# A nanobody against a DUF465 protein

The target is the DUF465 domain-containing protein of Oecophyllibacter saccharovorans.

Target sequence: MTDEKALRHLASELSTLSKDFNHLRNKALEEHHAERTPQAGAFEVESETLDEAINQLEQIENERKAGPLSAESEKKVTLLHKLVTDMKGKLPVDRK

Starting nanobody, numbered sequentially: QVQLVESGGGLVQAGGSLRLSCAASGLTVSNYAMGWFRQAPGKEREFVAAINLIGTTSYADSVKGRFTISRDNSKNTQYLQMNSLKPEDTAVYYCAASRYFSVTSPDRAHYWGQGTQVTVSS

The two are predicted to dock like this:
């Protein structure tokens, strides 16, 4: 059963990843914008995905404040942990 | 190479049921947002149902309560259970996969199947 402390930790992990991928997206944009290359759009999918995941976690955090999470919401938390793991694997090796 | 293959389409009377399958290869369905879209003759491809990266389902208003999207990760397959079918459900149904968090519009899909015909007679 997921408690509020566990949800705050997950939120921190998603926030850190969002900052990392936003930085990578902005760097790619700056490096390639003047050149108008395809790399200017790198990491857009990851950035948007993490933003949506953070919004979903906020809804789950609100549910938890009102009481124990439903079984459905516990499954979503498990999949958010998986998303964190998957996104960490997409970071450039020298920037982990 | 990613491949999505739909099956289970056919001819059915109004009020009947069909179950569509979308078998995936070259991707793992649990790592993608998955969806179903449909296109009737003379109309644009429209959203039917989706399951996002964390398992939340979404449905078009016209199918809500009648259709159920699901997936079986062990078979790398998603399904669309279609109940209480109506003539207006007649269309080619397409499986879609997306690297985005959700896939509720065609411009968000990265991979498409070839489609399977569903025909509902009155």
């Amino acid at each position: 059963m997921t408690d509020e402390k566990a949800l705050r930790h997950l939120a921190s992990e998603l926030s850190t990843l969002s900052k990392d991928f936003n930085h990578l997206r902005n760097k790619a944009l700056e490096e390639h914008h003047a050149e108008r290359t395809p790399q200017a759009g790198a990491f857009e999918v990851e950035s948007e995905t993490l933003d949506e995941a953070i919004n979903q976690l906020e809804q789950i955090e609100n549910e938890r404040k009102a009481g124990p999470l439903s079984a459905e919401s516990e499954k979503k938390v498990t999949l958010l942990h998986k998303l964190v793991t998957d996104m960490k694997g997409k970071l450039p090796v020298d920037r982990k | 190479q990613v491949q999505l293959v739909e099956s289970g389409g056919g001819l059915v009377q109004a009020g009947g049921s069909l179950r569509l399958s979308c078998a995936a290869s070259g991707l793992t369905v649990s790592n993608y947002a998955m969806g179903w879209f449909r296109q009737a003759p003379g109309k644009e491809r429209e959203f039917v149902a989706a399951i996002n990266l964390i398992g939340t389902t979404s449905y078009a208003d016209s199918v809500k309560g009648r259709f159920t999207i699901s997936r079986d990760n062990s078979k790398n397959t998603q399904y669309l259970q279609m109940n209480s079918l109506k003539p207006e459900d007649t269309a080619v149904y397409y499986c879609a996969a997306s690297r985005y968090f959700s896939v509720t519009s065609p411009d968000r899909a990265h991979y498409w199947g070839q489609g399977t015909q569903v025909t509902v007679s009155s």

All structures and effects described here come from a prediction model, not from measurement, and real binding may differ.

## CDR3 and the surface around target E48

Round 1 makes Y100R in CDR3, where the tyrosine packs against target V45 and E48. The variant is predicted to outperform the starting design and becomes the current lead. R100 forms a salt bridge with E48, while binder R99 loses its packing on V45. Charge pairing probably suits this acidic spot better than an aromatic ring.

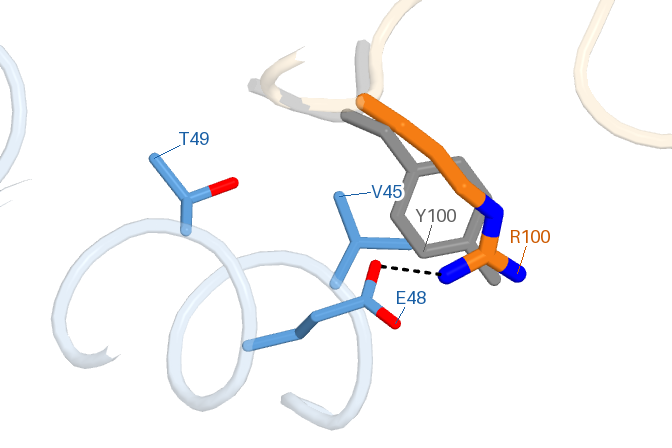
Y100R near target V45, E48 and T49, with the old side chain gray, the new one orange and target residues blue. Only one of the repeated predictions is pictured each time, with dashes for its possible hydrogen bonds; some don't hold up in repeat predictions, and the text doesn't count them.

Round 2 combines L53F, R99T and R108L. L53 grazes target T49, L79 and L83, R99 grazes V45 and T49, and R108 forms salt bridges with E48 and E52. The predicted verdict is much worse. The model cannot place the nanobody reliably; lost charge pairing and added bulk are both plausible causes.

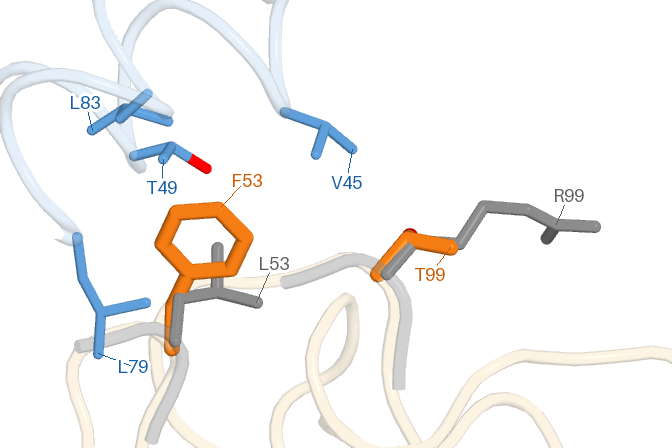
L53F and R99T beside target V45, T49, L79 and L83.

## CDR2 and the target's lysines

Round 3 tries T56N, replacing a binder threonine that hydrogen-bonds to target Q56 and K76. All told, the variant is expected to bind far more weakly. Asparagine keeps both bonds and adds packing on K76, so the contacts do not explain the loss.

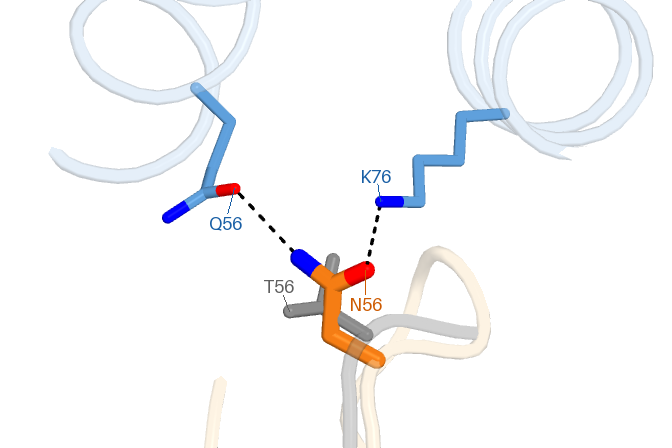
T56N with target Q56 and K76.

Round 4 pairs Y32F with G55E. Y32 has no lasting target contact, and G55 only brushes target L79. With these mutations, predicted binding goes up, and both enter the current lead. F32 still makes no stable contact, but E55 packs on L79 and forms a salt bridge with K75. That bridge is the likelier source of the gain, though neither mutation is tested alone.

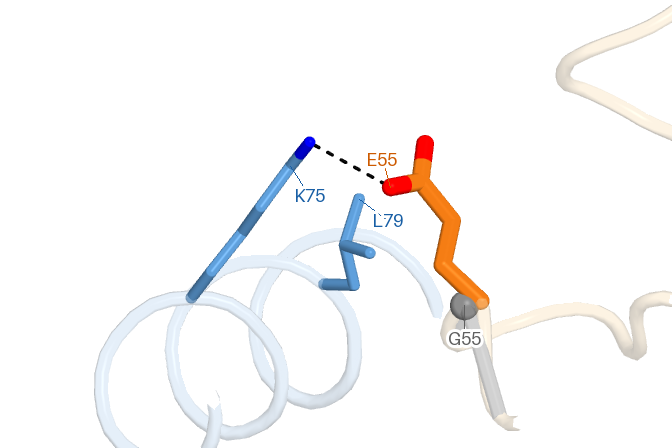
G55E with target K75 and L79.

Round 5 makes S30P and L53H. S30 lightly touches target K82, while L53 skims T49, L79 and L83. Modelled binding is severely impaired. P30 loses touch with K82 and H53 with L83, and two hydrogen bonds disappear: binder N31 to target K82, and binder S102 to target E52. Proline may distort CDR1, or histidine may fit poorly beside the leucines.

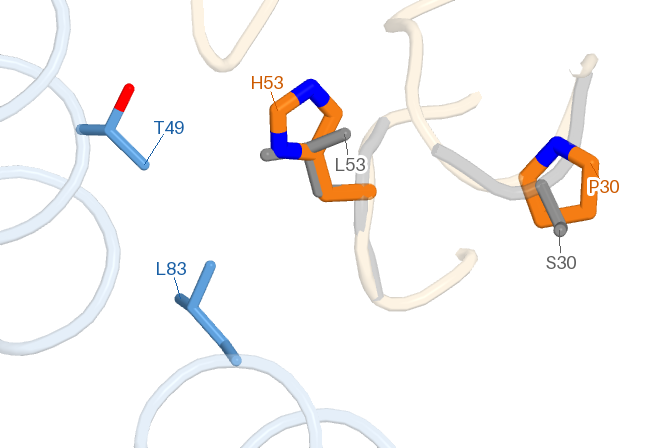
L53H and S30P, shown with target T49 and L83.

## The aromatic residue of CDR3 and its neighbours

Round 6 introduces R99Y and F101R. R99 has only glancing contact with target V45 and T49, whereas F101 packs against T49, E52, A53 and Q56. Against the current lead, the variant is at a large predicted disadvantage. No dependable binding position emerges, perhaps because arginine cannot replace the ring's broad nonpolar face.

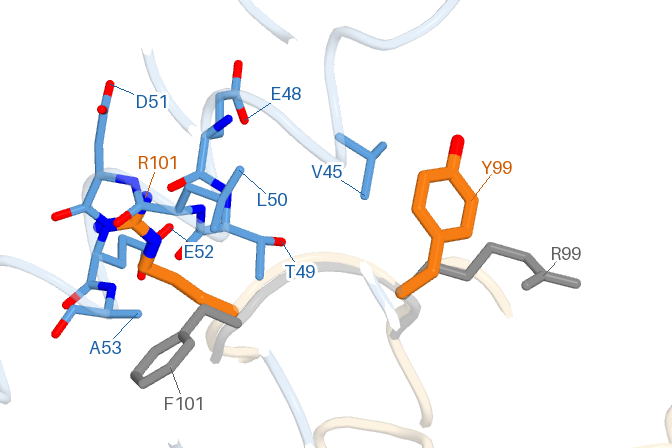
F101R and R99Y laid onto the earlier design's pose, near target V45, E48, T49, E52 and A53.

Round 7 joins L53F to R100M. L53 sits loosely by target T49, L79 and L83; R100 now packs on V45 as well as pairing with E48. This set is predicted to underperform the current lead by a wide margin. The modelled complex is uncertain. Methionine cannot form the salt bridge, and phenylalanine may crowd position 53.

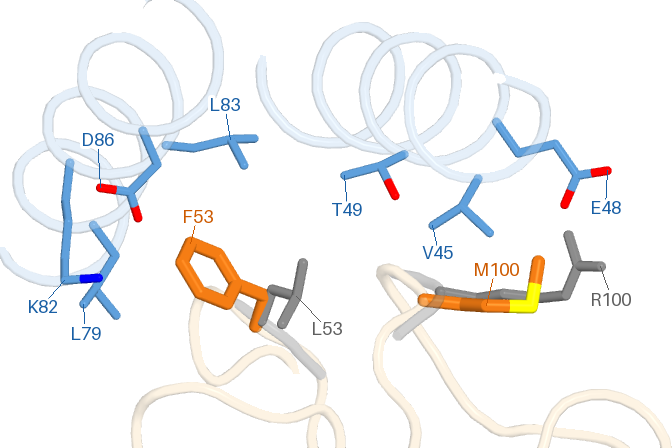
R100M and L53F with target V45, E48, T49, L79 and L83.

Round 8 makes T56S and F101L, shrinking the threonine bonded to target Q56 and K76 and the ring resting on T49, E52, A53 and Q56. The computed call is far worse. S56 bonds only to K76, and L101 keeps only E52, through packing and a backbone hydrogen bond. The smaller side chains apparently cover too little of the target.

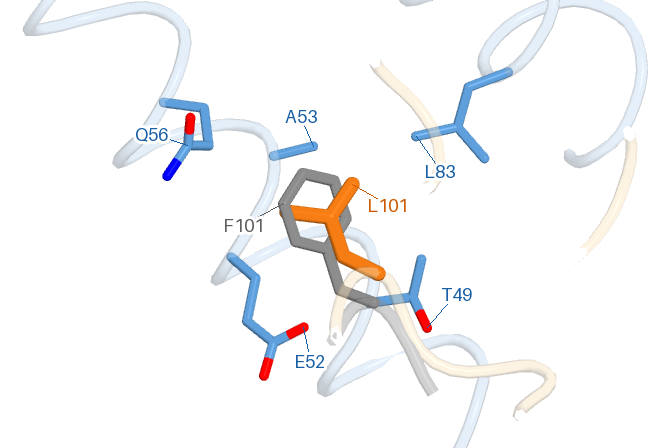
F101L among target T49, E52, A53 and Q56.

Round 9 brings S58E, S102R and H110N. Of the old residues, only S102 holds a steady contact, a hydrogen bond to target E52. Overall, the variant is predicted to bind more strongly, and all three mutations pass into the current lead. R102 packs on E52 and forms a salt bridge with it, while binder R108 gives up its own bridge there. Binder E55 gains packing on target K75. E58 and N110 make no lasting contact, which points to R102 without isolating it.

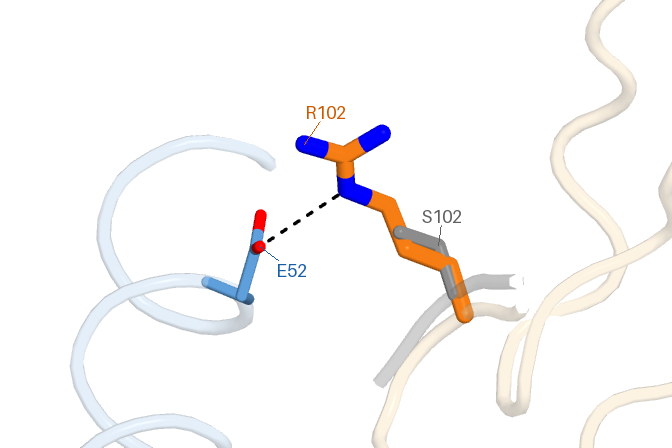
S102R beside target E52.

## Packing and polar contacts across CDR2 and CDR3

Round 10 combines I54M, E55W and R100H. I54 packs against target Q56, K76, L79 and L80; E55 lies on K75 and L79, pairing with the lysine; R100 lies on V45 and pairs with E48. Making these mutations sends expected binding sharply down. The model finds no convincing arrangement, plausibly because two charge pairs are removed while a well-packed side chain changes shape.

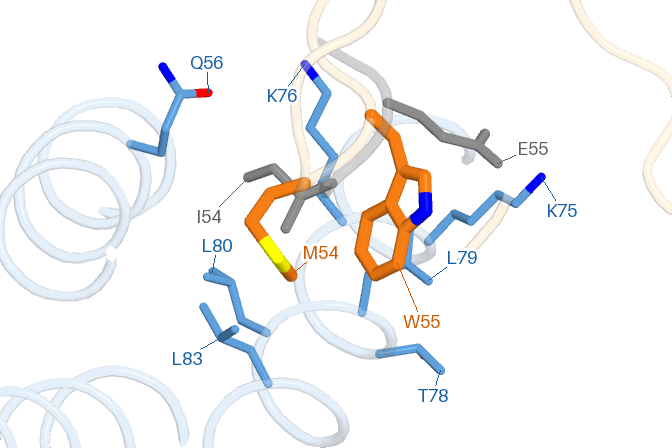
I54M and E55W laid onto the earlier design's pose, near target Q56, K75, K76, L79 and L80.

Round 11 tests T56H, again replacing the hydrogen-bond partner of target Q56 and K76. Predicted binding is impaired. Histidine keeps the bond to K76 but merely packs on Q56, and binder E55 loses its packing on K75. Alongside the asparagine and serine variants, this suggests that threonine's compact, branched shape matters as well as its polarity.

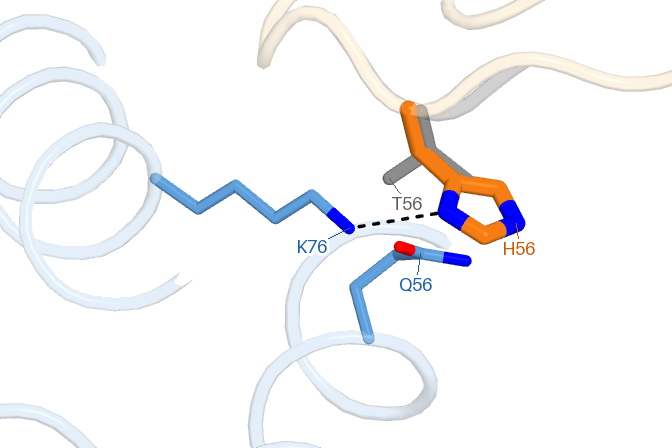
T56H with target Q56 and K76.

Round 12 makes L53I, R100N and R102Y. L53 brushes target T49, L79 and L83, while R100 packs on V45 and bridges to E48, and R102 both packs on and bridges to E52. The predicted advantage lies heavily with the current lead. I53 packs on L83, and Y102 packs on E52 and hydrogen-bonds to Q56. However, N100 only grazes V45 and E48, and binder I54 loses its packing on K76. The new contacts probably cannot repay two lost salt bridges.

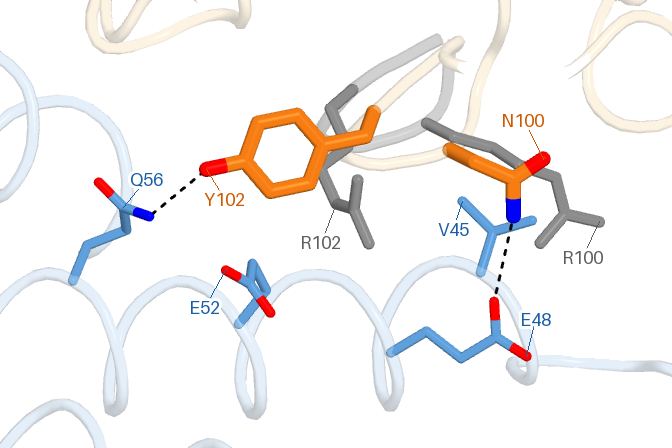
R102Y and R100N with target V45, E48, E52 and Q56.

Round 13 pairs F101E with R102V. F101 covers target T49, E52, A53 and Q56, and R102 lies against E52 in a salt bridge. The variant is expected to fall far short of the current lead. Its placement is unreliable, possibly because an acid now faces an acidic surface with one fewer arginine to offset it.

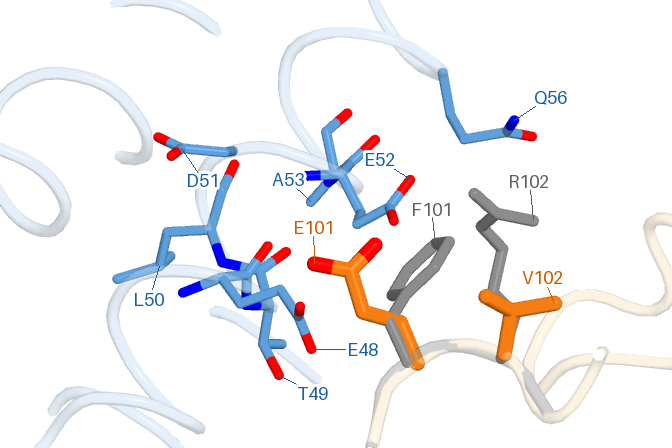
F101E and R102V laid onto the earlier design's pose, near target E48, T49, E52, A53 and Q56.

## CDR2 and the target's leucines

Round 14 makes N52D, L53V and R99L, all at light contacts: binder N52 with target Q56, L53 with T49, L79 and L83, and R99 with V45. The modelled verdict is worse. D52 has no stable contact, V53 brushes only L79, and L99 grazes V45 and T49. Binder E55 also loses its packing on K75, and binder T56 its bond to target Q56. These peripheral residues may help position their neighbours.

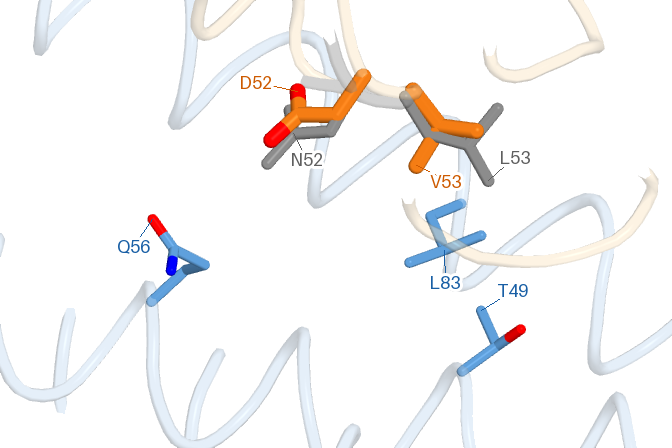
L53V and N52D with target T49, Q56 and L83.

Round 15 couples L53F with E55R. L53 skims target T49, L79 and L83; E55 packs on K75 and L79 and pairs with the lysine. Taken together, the mutations are predicted to weaken binding greatly. No trustworthy complex results. Arginine would likely repel K75, but L53F appears in two other variants that cannot be placed either, so it may share responsibility.

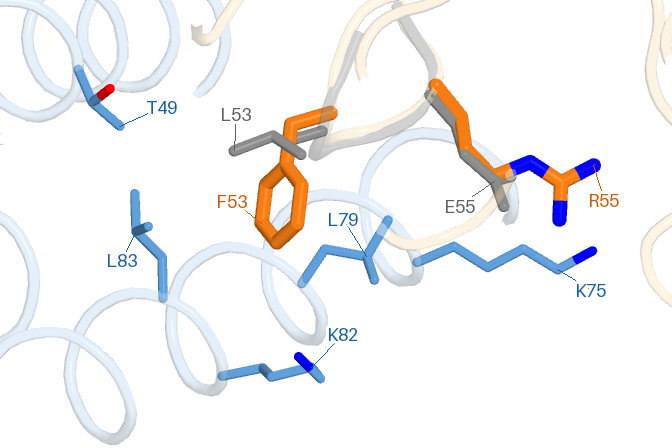
E55R and L53F with target T49, K75, L79, K82 and L83.

Round 16 makes I54A, trimming the side chain that packs against target Q56, K76, L79 and L80. With this single mutation, computed binding drops steeply. The model no longer settles on a position, suggesting that isoleucine's nonpolar bulk anchors the interface.

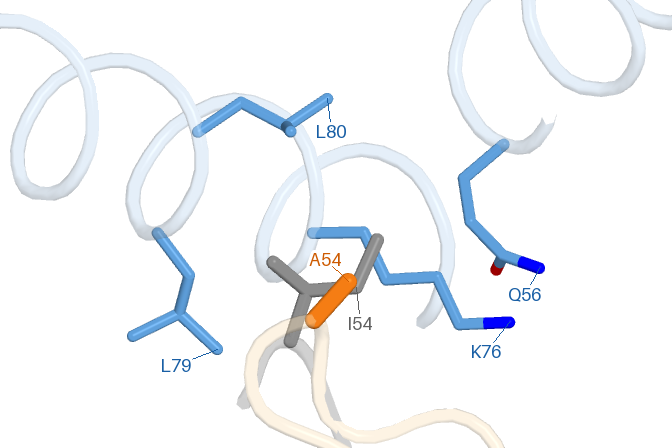
I54A laid onto the earlier design's pose, with target Q56, K76, L79 and L80.

## The assembled interface

The best design is the lead from round 9, carrying Y32F, G55E, S58E, Y100R, S102R and H110N. Its interface is modelled with confidence, and it is predicted to bind far better than the starting nanobody.

Final sequence: QVQLVESGGGLVQAGGSLRLSCAASGLTVSNFAMGWFRQAPGKEREFVAAINLIETTEYADSVKGRFTISRDNSKNTQYLQMNSLKPEDTAVYYCAASRRFRVTSPDRANYWGQGTQVTVSS

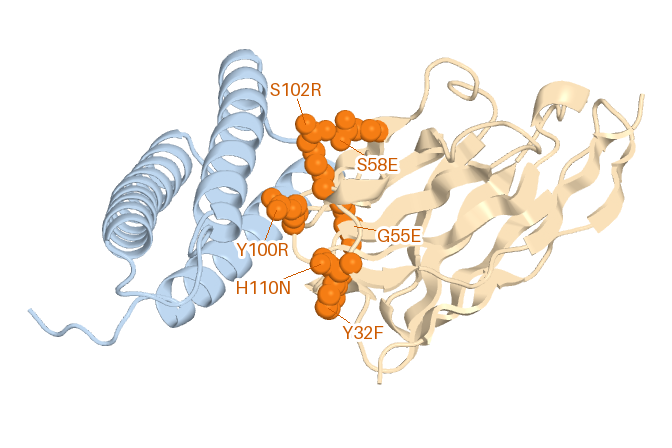
The whole final complex, with the target pale blue, the nanobody pale orange and side chains that differ from the start as orange spheres.

Against this helical surface, the predictions favor nonpolar anchors flanked by complementary charges. Binder I54 supplies bulk against target L79 and L80, and binder F101 lays a ring across T49, E52, A53 and Q56. Arginines at binder positions 100, 102 and 108 meet the acidic E48 and E52, while glutamate at 55 meets the basic K75. Binder T56 hydrogen-bonds to target Q56 and K76, and binder N31 to K82.

The predictions disfavor shrinking I54 or replacing T56, even with another polar residue. With less certainty, because these mutations come only in combinations, they also argue against removing the F101 ring, neutralizing or reversing the paired charges, and replacing L53 despite its light contacts.